# A nanobody against a GCN5-related N-acetyltransferase

This site on a GCN5-related N-acetyltransferase from Bacillota mixes exposed aliphatic and aromatic side chains with charged ones, across a helix and neighbouring strands. A binder must cover the nonpolar surface without leaving those charges short of partners.

Target sequence: MKNSRYPTRQTAEAGVQEDCLYVAEWKGKIIGSIILRHKPETAYLPVKWTMDLDYEKVRVIYTFAVHPDYSGQGIGRQLLEFAIGIGRQTKMKALRLDADNLPAIRLYEKCGFQYIETVDLGLGEYNLPWFTLYEKIL

Starting nanobody: QVQLQESGGGLVQAGGSLRLSCKASGITSSIDIMTWYRQAPGKERELVALIFKRGRTDTVDSVKGRFTISRDNVQNTVYLEMNNLKPEDTAVYYCNAKVPRNPEGYWGQGTQVTVSS

A model of the two together, with the target as the first chain:
Amino acid sequence: MKNSRYPTRQTAEAGVQEDCLYVAEWKGKIIGSIILRHKPETAYLPVKWTMDLDYEKVRVIYTFAVHPDYSGQGIGRQLLEFAIGIGRQTKMKALRLDADNLPAIRLYEKCGFQYIETVDLGLGEYNLPWFTLYEKIL
Amino acid sequence: QVQLQESGGGLVQAGGSLRLSCKASGITSSIDIMTWYRQAPGKERELVALIFKRGRTDTVDSVKGRFTISRDNVQNTVYLEMNNLKPEDTAVYYCNAKVPRNPEGYWGQGTQVTVSS
Repeated sequence: MKNSRYPTRQTAEAGVQEDCLYVAEWKGKIIGSIILRHKPETAYLPVKWTMDLDYEKVRVIYTFAVHPDYSGQGIGRQLLEFAIGIGRQTKMKALRLDADNLPAIRLYEKCGFQYIETVDLGLGEYNLPWFTLYEKIL
Repeated sequence: QVQLQESGGGLVQAGGSLRLSCKASGITSSIDIMTWYRQAPGKERELVALIFKRGRTDTVDSVKGRFTISRDNVQNTVYLEMNNLKPEDTAVYYCNAKVPRNPEGYWGQGTQVTVSS
């Protein structure tokens, strides 16, 4: 992917990055990443979010990851707060995402995301998780 | 449209057990997730455990193996079974019901749990 560029520092590189991928870097090592895009997953389209918005005014969080060796150190919260700042600076109206695990749900709630609904894929017999949808109005 | 009432809190010695109950009334079929939160003095409210409408459960690591969330669909009641309680489990425990298109959901009034050494 040609749009995958990495900053040397999270805050200093925010204005230089492509509007798709942002990374957290510590001593030359990538310790976390987050992708912000306008295009939602197809499953987002029928959802009744709190506001009916054109997706040009929405950032959807796709890949949100923290390096395992740095988990539990607040890196996820810092990346998410950074993404919130980008959304405000670019005059977005909302951030939207999905979560399939309790640590992610806890983090999103701590950062002011609100529960919207649960999407059930009908694959419970394969022990596949439900997806919970969250939204933060900016 | 959904009312929640917690019960079962109290004072217990470390190592003891309590079972919290959250009875739901109103339009309970709209509930996607029942969640237990707790708030210790001077701290932010934190998520402890949840149970999805179809029965999947999860709990935070700090209580894993000690707390179990379960549901009685006949009684419309969600339970939090708390075993091997520790002083750091002391908090007001709140029940929350998450429903579609209601971002705040519905909250109970809370029940105090106090664990003494």

All structures and binding outcomes were computed, and none was measured. Numbering is sequential along each chain and follows no antibody scheme. Each step mutated the parent, the best nanobody so far.

## The CDR loops on the strands and helix

Step 1 made T28I+F52L+R101Y. T28 in CDR1 had no steady contact, F52 in CDR2 lay against target W130 and T132, and R101 in CDR3 touched target K48. Predicted affinity improved, and the variant became the parent. I28 stayed free and L52 kept target W130, while Y101 added packing and a backbone hydrogen bond with target I116 and a bond to E117. Anchoring CDR3 to the strand may have helped, though no mutation was isolated.

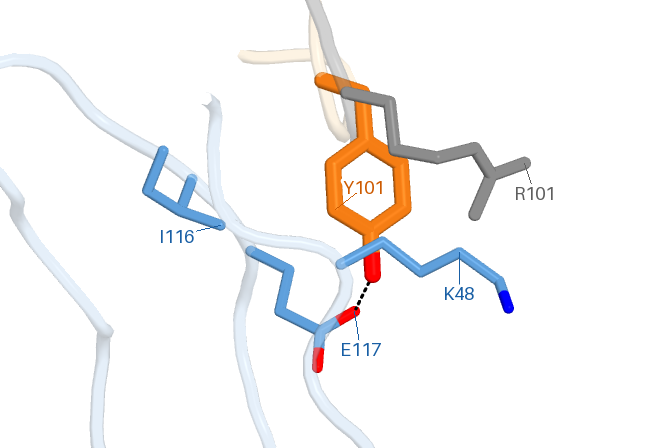
R101Y, with the old side chain gray, the new one orange, and target K48, I116 and E117 blue. These views use one predicted model apiece and draw its polar contacts as dashes; only those that persist from model to model count as bonds in the text.

Step 2 made D32G+K98L. D32 in CDR1 had hydrogen-bonded to target Y115 and the T118 backbone, while K98 in CDR3 had salt-bridged target E109 and touched Y115. The binder was predicted to attach much less firmly. No reliable pose emerged, plausibly because neither replacement could supply those polar bonds.

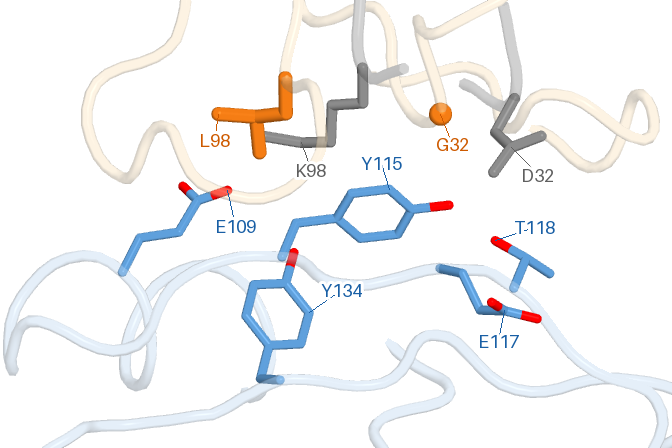
K98L and D32G near target E109, Y115 and T118.

Step 3 made S30N+R54T+R56K. S30 had no steady contact. In CDR2, R54 touched target D120 and G122, and R56 lay on target W130 and bonded to the L128 backbone. Computed affinity was lower than the parent's. The pose was uncertain, leaving the cause unresolved.

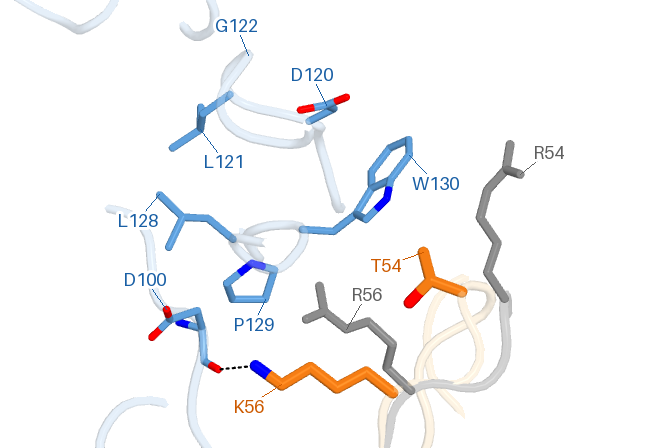
R56K and R54T near target D120, L128 and W130.

Step 4, L52R+P103Q, changed residues resting on target W130 and Q114, respectively. The prediction was a probable impairment. R52 added a hydrogen bond to target T132 and Q103 to target Q114, but binder D32 lost its bond to target T118. Crowding a charge against the tryptophan may have cost more than the new bonds returned.

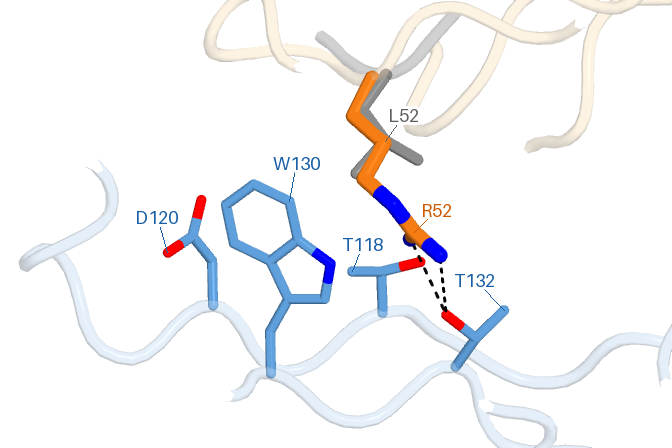
L52R near target W130 and T132.

Step 5, R54K+K98I, replaced the arginine beside target D120 and the lysine paired with target E109. The modelled interaction was severely undermined. No dependable pose remained, and as in step 2, loss of the salt bridge was a likely contributor.

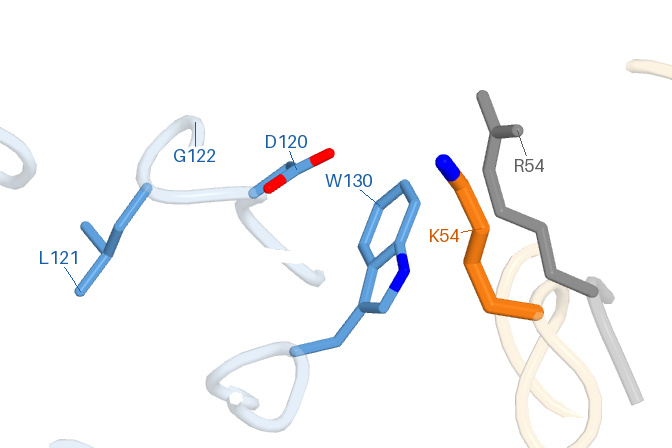
R54K near target D120 and G122.

Step 6, R56W+K98Y, put aromatic rings in place of the cations contacting target L128, W130 and E109. Predicted affinity declined sharply. The binder could not be placed reliably, suggesting that bulk was no substitute for charge.

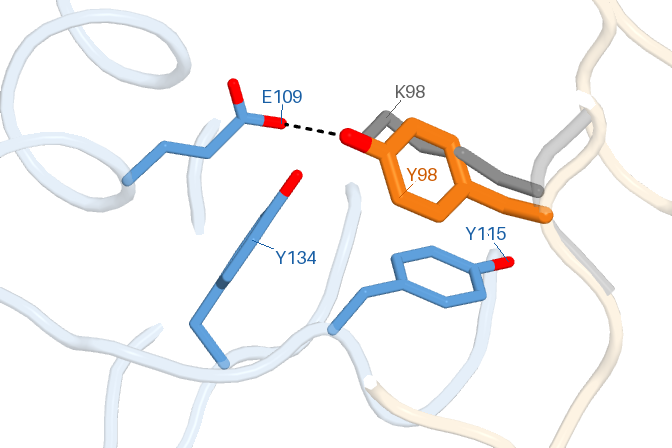
K98Y near target E109 and Y115.

## CDR1 and CDR2 around target W130

Step 7 made I33M+R54S. I33 in CDR1 had touched target Y115, and R54 target D120 and G122. The binder was predicted to attach more firmly and became the parent. M33 reached target T132, S54 hydrogen-bonded to target D120, and binder D32 settled against target Y115. A short hydroxyl side chain may fit beside the carboxylate better than arginine, although methionine could share the credit.

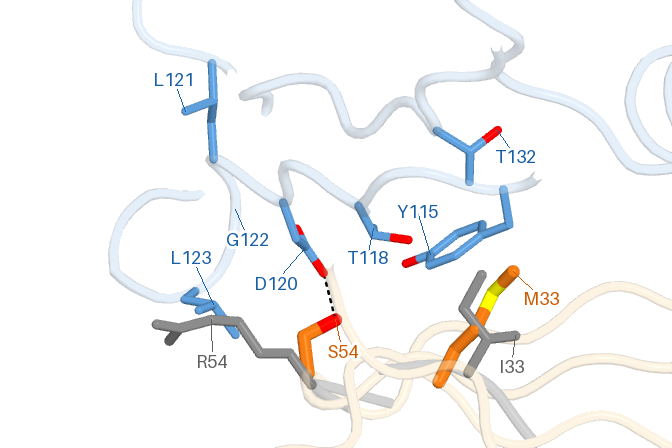
I33M and R54S near target Y115, D120 and T132.

Step 8 made L50Y+R56F in CDR2, where L50 touched target L102 and R56 engaged target L128 and W130. Computed affinity was far lower than the parent's. Y50 additionally reached target I105, while F56 kept the tryptophan contact but could not donate the hydrogen bond. Binder D58 also lost its bond to the target L102 backbone. The extra bulk apparently did not repay these losses.

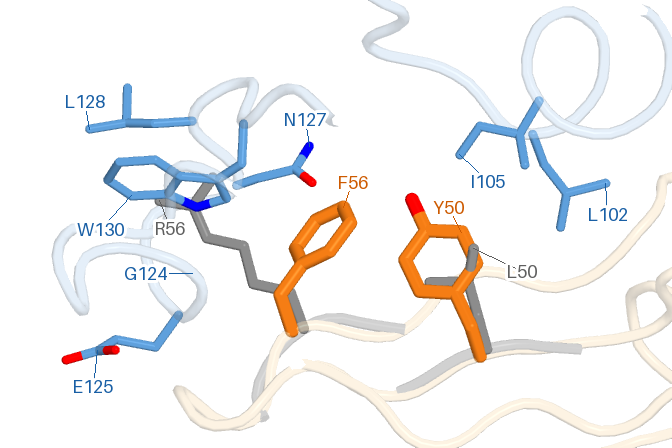
R56F and L50Y near target L102, I105, L128 and W130.

## The strand beside CDR3 and the neighbouring loops

Step 9 made P100Q+Y101L+P103Q. The prolines touched target E117 and Q114, and Y101 engaged target K48, I116 and E117. The prediction was a probable wash, so the parent stayed. L101 kept the backbone bond with target I116, and Q100 bonded to target E117, perhaps compensating for the lost tyrosine.

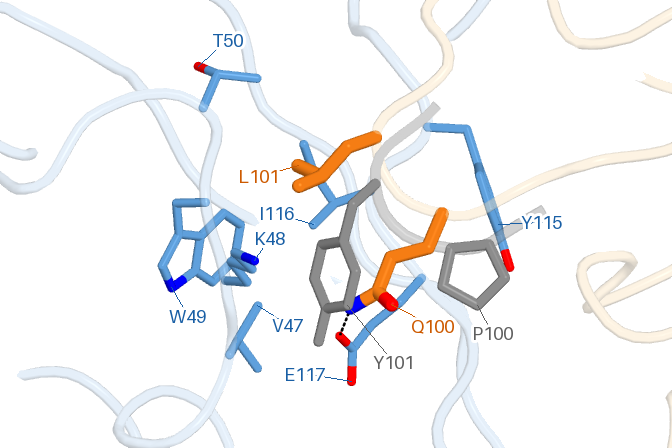
Y101L and P100Q near target K48, I116 and E117.

Step 10, R56F+Y101R+P103S, altered the contacts with target L128 and W130, with K48, I116 and E117, and with Q114. The modelled interaction was weakened. R101 salt-bridged target E117 and S103 kept target Q114, but F56 again lacked the bond to target L128, a plausible cause.

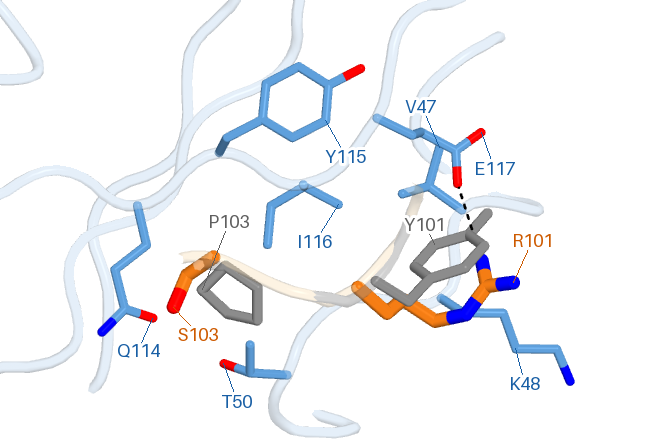
Y101R and P103S near target Q114, I116 and E117.

Step 11 made M33H+D58V. M33 had touched target T132, and D58 in CDR2 had rested on target L102 and bonded to its backbone. Predicted affinity fell steeply. Without a trustworthy pose, the effects of a polar ring and a missing carboxylate could not be separated.

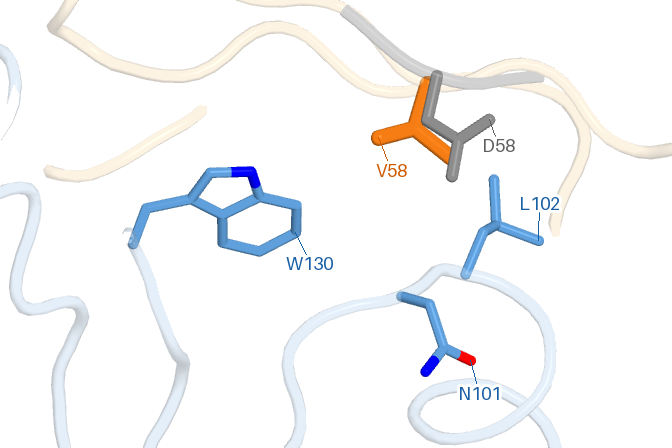
D58V, laid onto the parent's pose, near target N101, L102 and W130.

Step 12, R56K+Y101R, changed the residues bonded to target L128 and to I116 and E117. The binder was expected to attach less firmly. K56 kept the arginine's contacts, while R101 retained the backbone bond with target I116 but lost E117. These modest changes did not clearly explain the decline.

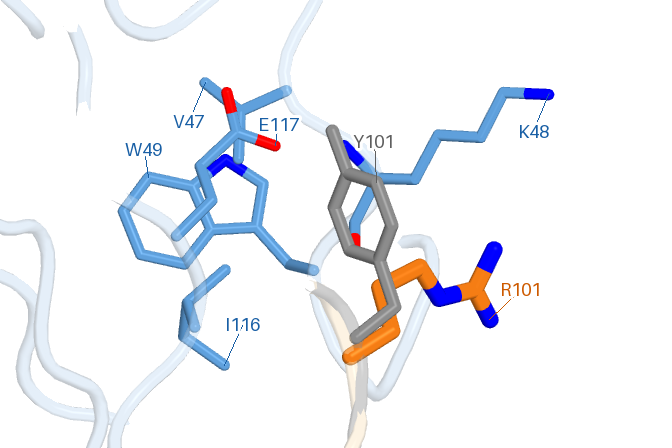
Y101R near target K48, I116 and E117.

Step 13 made S29D+M33L in CDR1, where S29 had no steady contact and M33 touched target T132. Computed affinity was similar, and the parent was retained. D29 stayed free and L33 shifted to target Y115 and T118, suggesting that another aliphatic side chain could find equivalent packing.

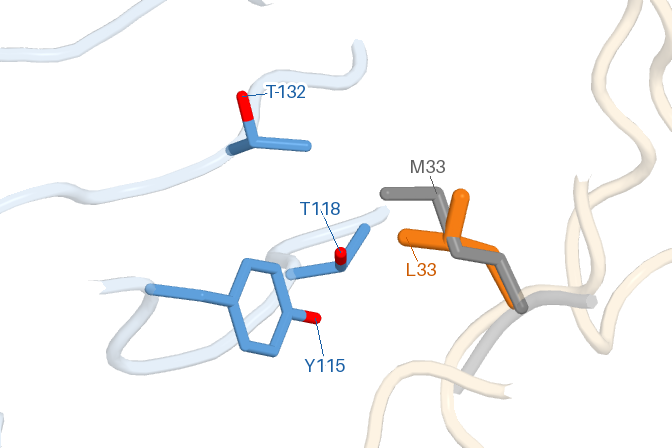
M33L near target Y115, T118 and T132.

## The helix face and CDR3

Step 14, L50A+P103S, changed residues lying against target L102 and Q114. The prediction was a probable improvement, and the variant became the parent. A50 only grazed target L102, while S103 kept target Q114. Framework E44 gained a salt bridge to target K110 as framework E46 lost its bridge to target R106, and binder M33 reached target W130. The smaller alanine may have let the binder reseat, though it was not tested alone.

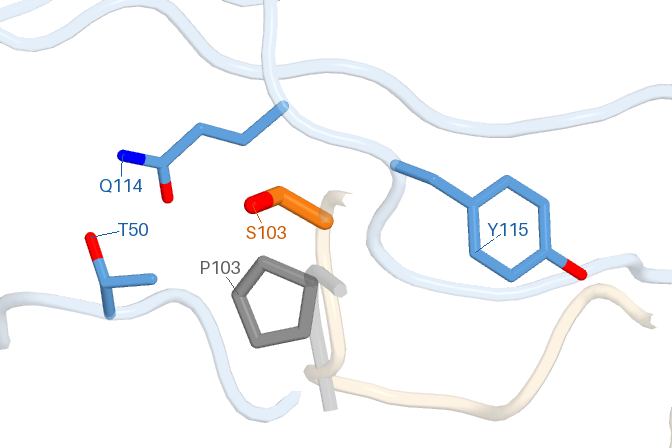
P103S near target Q114 and Y115.

Step 15 made A50L+T59Q+Y101K. A50 and T59 skimmed target L102, and Y101 engaged target K48, I116 and E117. The modelled interaction was greatly undermined. L50 pressed on target L102 and W130, binder M33 left that tryptophan, and Q59 remained peripheral. K101 gained backbone bonds but lost target E117. Restored bulk at position 50 may have disturbed the fit.

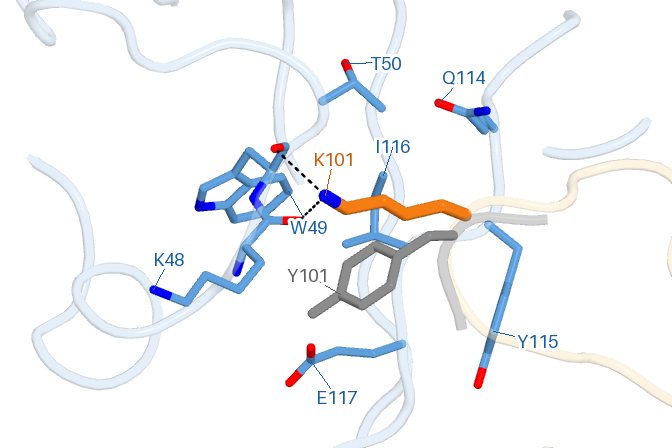
Y101K near target K48, Q114, Y115, I116 and E117.

Step 16 made P100T+Y101K, changing the same tyrosine and a proline that brushed target Y115, I116 and E117. Predicted affinity held steady, and the parent stayed. T100 made equally light contact, and K101 kept the backbone bond with target I116. Lysine alone therefore seemed unlikely to explain step 15.

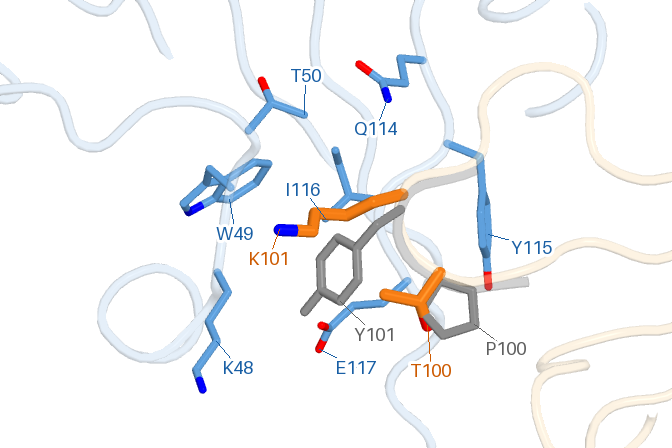
Y101K and P100T near target Y115, I116 and E117.

## CDR1 at target Y115 and T118

Step 17 made D32N+R56Q. D32 bonded to target Y115 and T118, while R56 now salt-bridged target D120 besides contacting L123, L128 and W130. The binder was predicted to attach far less firmly. N32 bonded to target Y115 and E117 but not the T118 backbone, and Q56 scarcely reached target L128. Losing the arginine's network probably contributed.

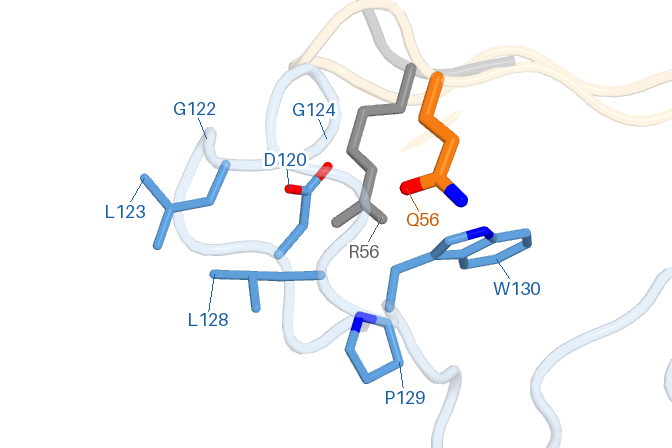
R56Q near target D120, L123, L128 and W130.

Step 18, D32E+M33F, enlarged the residues contacting target Y115, T118 and W130. Computed affinity was much lower than the parent's. E32 kept the hydrogen bonds but approached the like charge of target E117, and F33 left target W130 for I105 and T132. Repulsion, crowding or both may have been responsible.

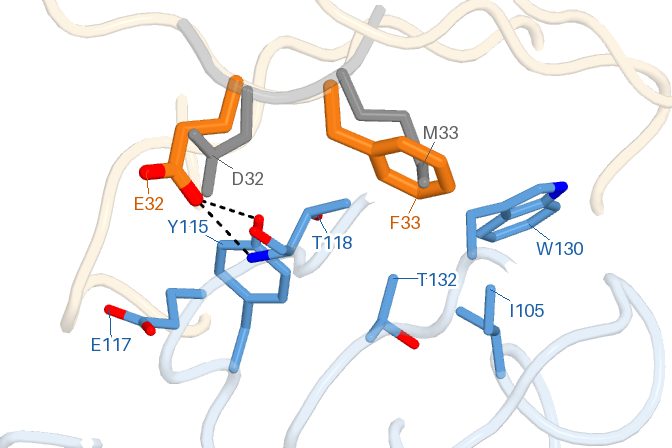
D32E and M33F near target I105, E117, W130 and T132.

## The whole interface

The best design came from step 14 and carried T28I+I33M+L50A+F52L+R54S+R101Y+P103S. It had a confidently modelled interface and was predicted to bind far better than the starting nanobody.

Final sequence: QVQLQESGGGLVQAGGSLRLSCKASGIISSIDMMTWYRQAPGKERELVAAILKSGRTDTVDSVKGRFTISRDNVQNTVYLEMNNLKPEDTAVYYCNAKVPYNSEGYWGQGTQVTVSS

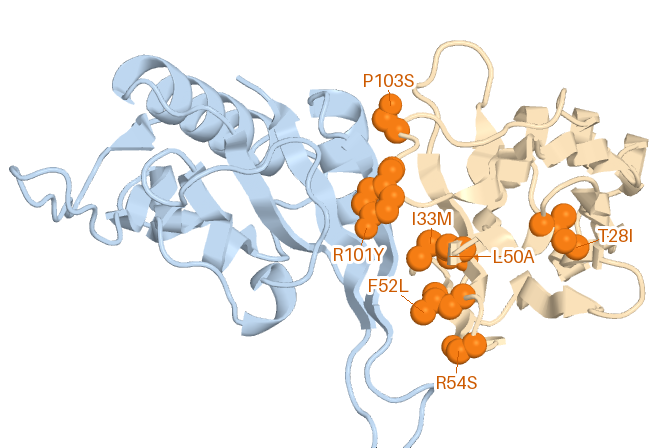
The final complex, with the target pale blue, the binder pale orange and side chains that differ from the start as orange spheres.

The predictions favored charged anchors around a modestly sized nonpolar centre, although mutations always came in groups and each assignment is an inference. The apparent anchors were binder K98 against target E109, binder R56 against target D120, W130 and the L128 backbone, and binder D32 against target Y115 and T118. Every variant that replaced any of them fared worse, even with a conservative substitute.

Between these anchors, the favored binder had an aliphatic residue at 33, alanine at 50, leucine at 52 and serine at 54 bonded to target D120. Binder L47, D58 and V60 covered target L102, while framework Y37 and E44 met target E109 and K110. Binder position 101 paired its backbone with target I116 and accepted tyrosine, leucine or lysine in suitable combinations.

The predictions argued against neutralizing the anchors, lengthening the acid at 32 toward target E117, or placing rings at 33, bulk at 50 or arginine at 52.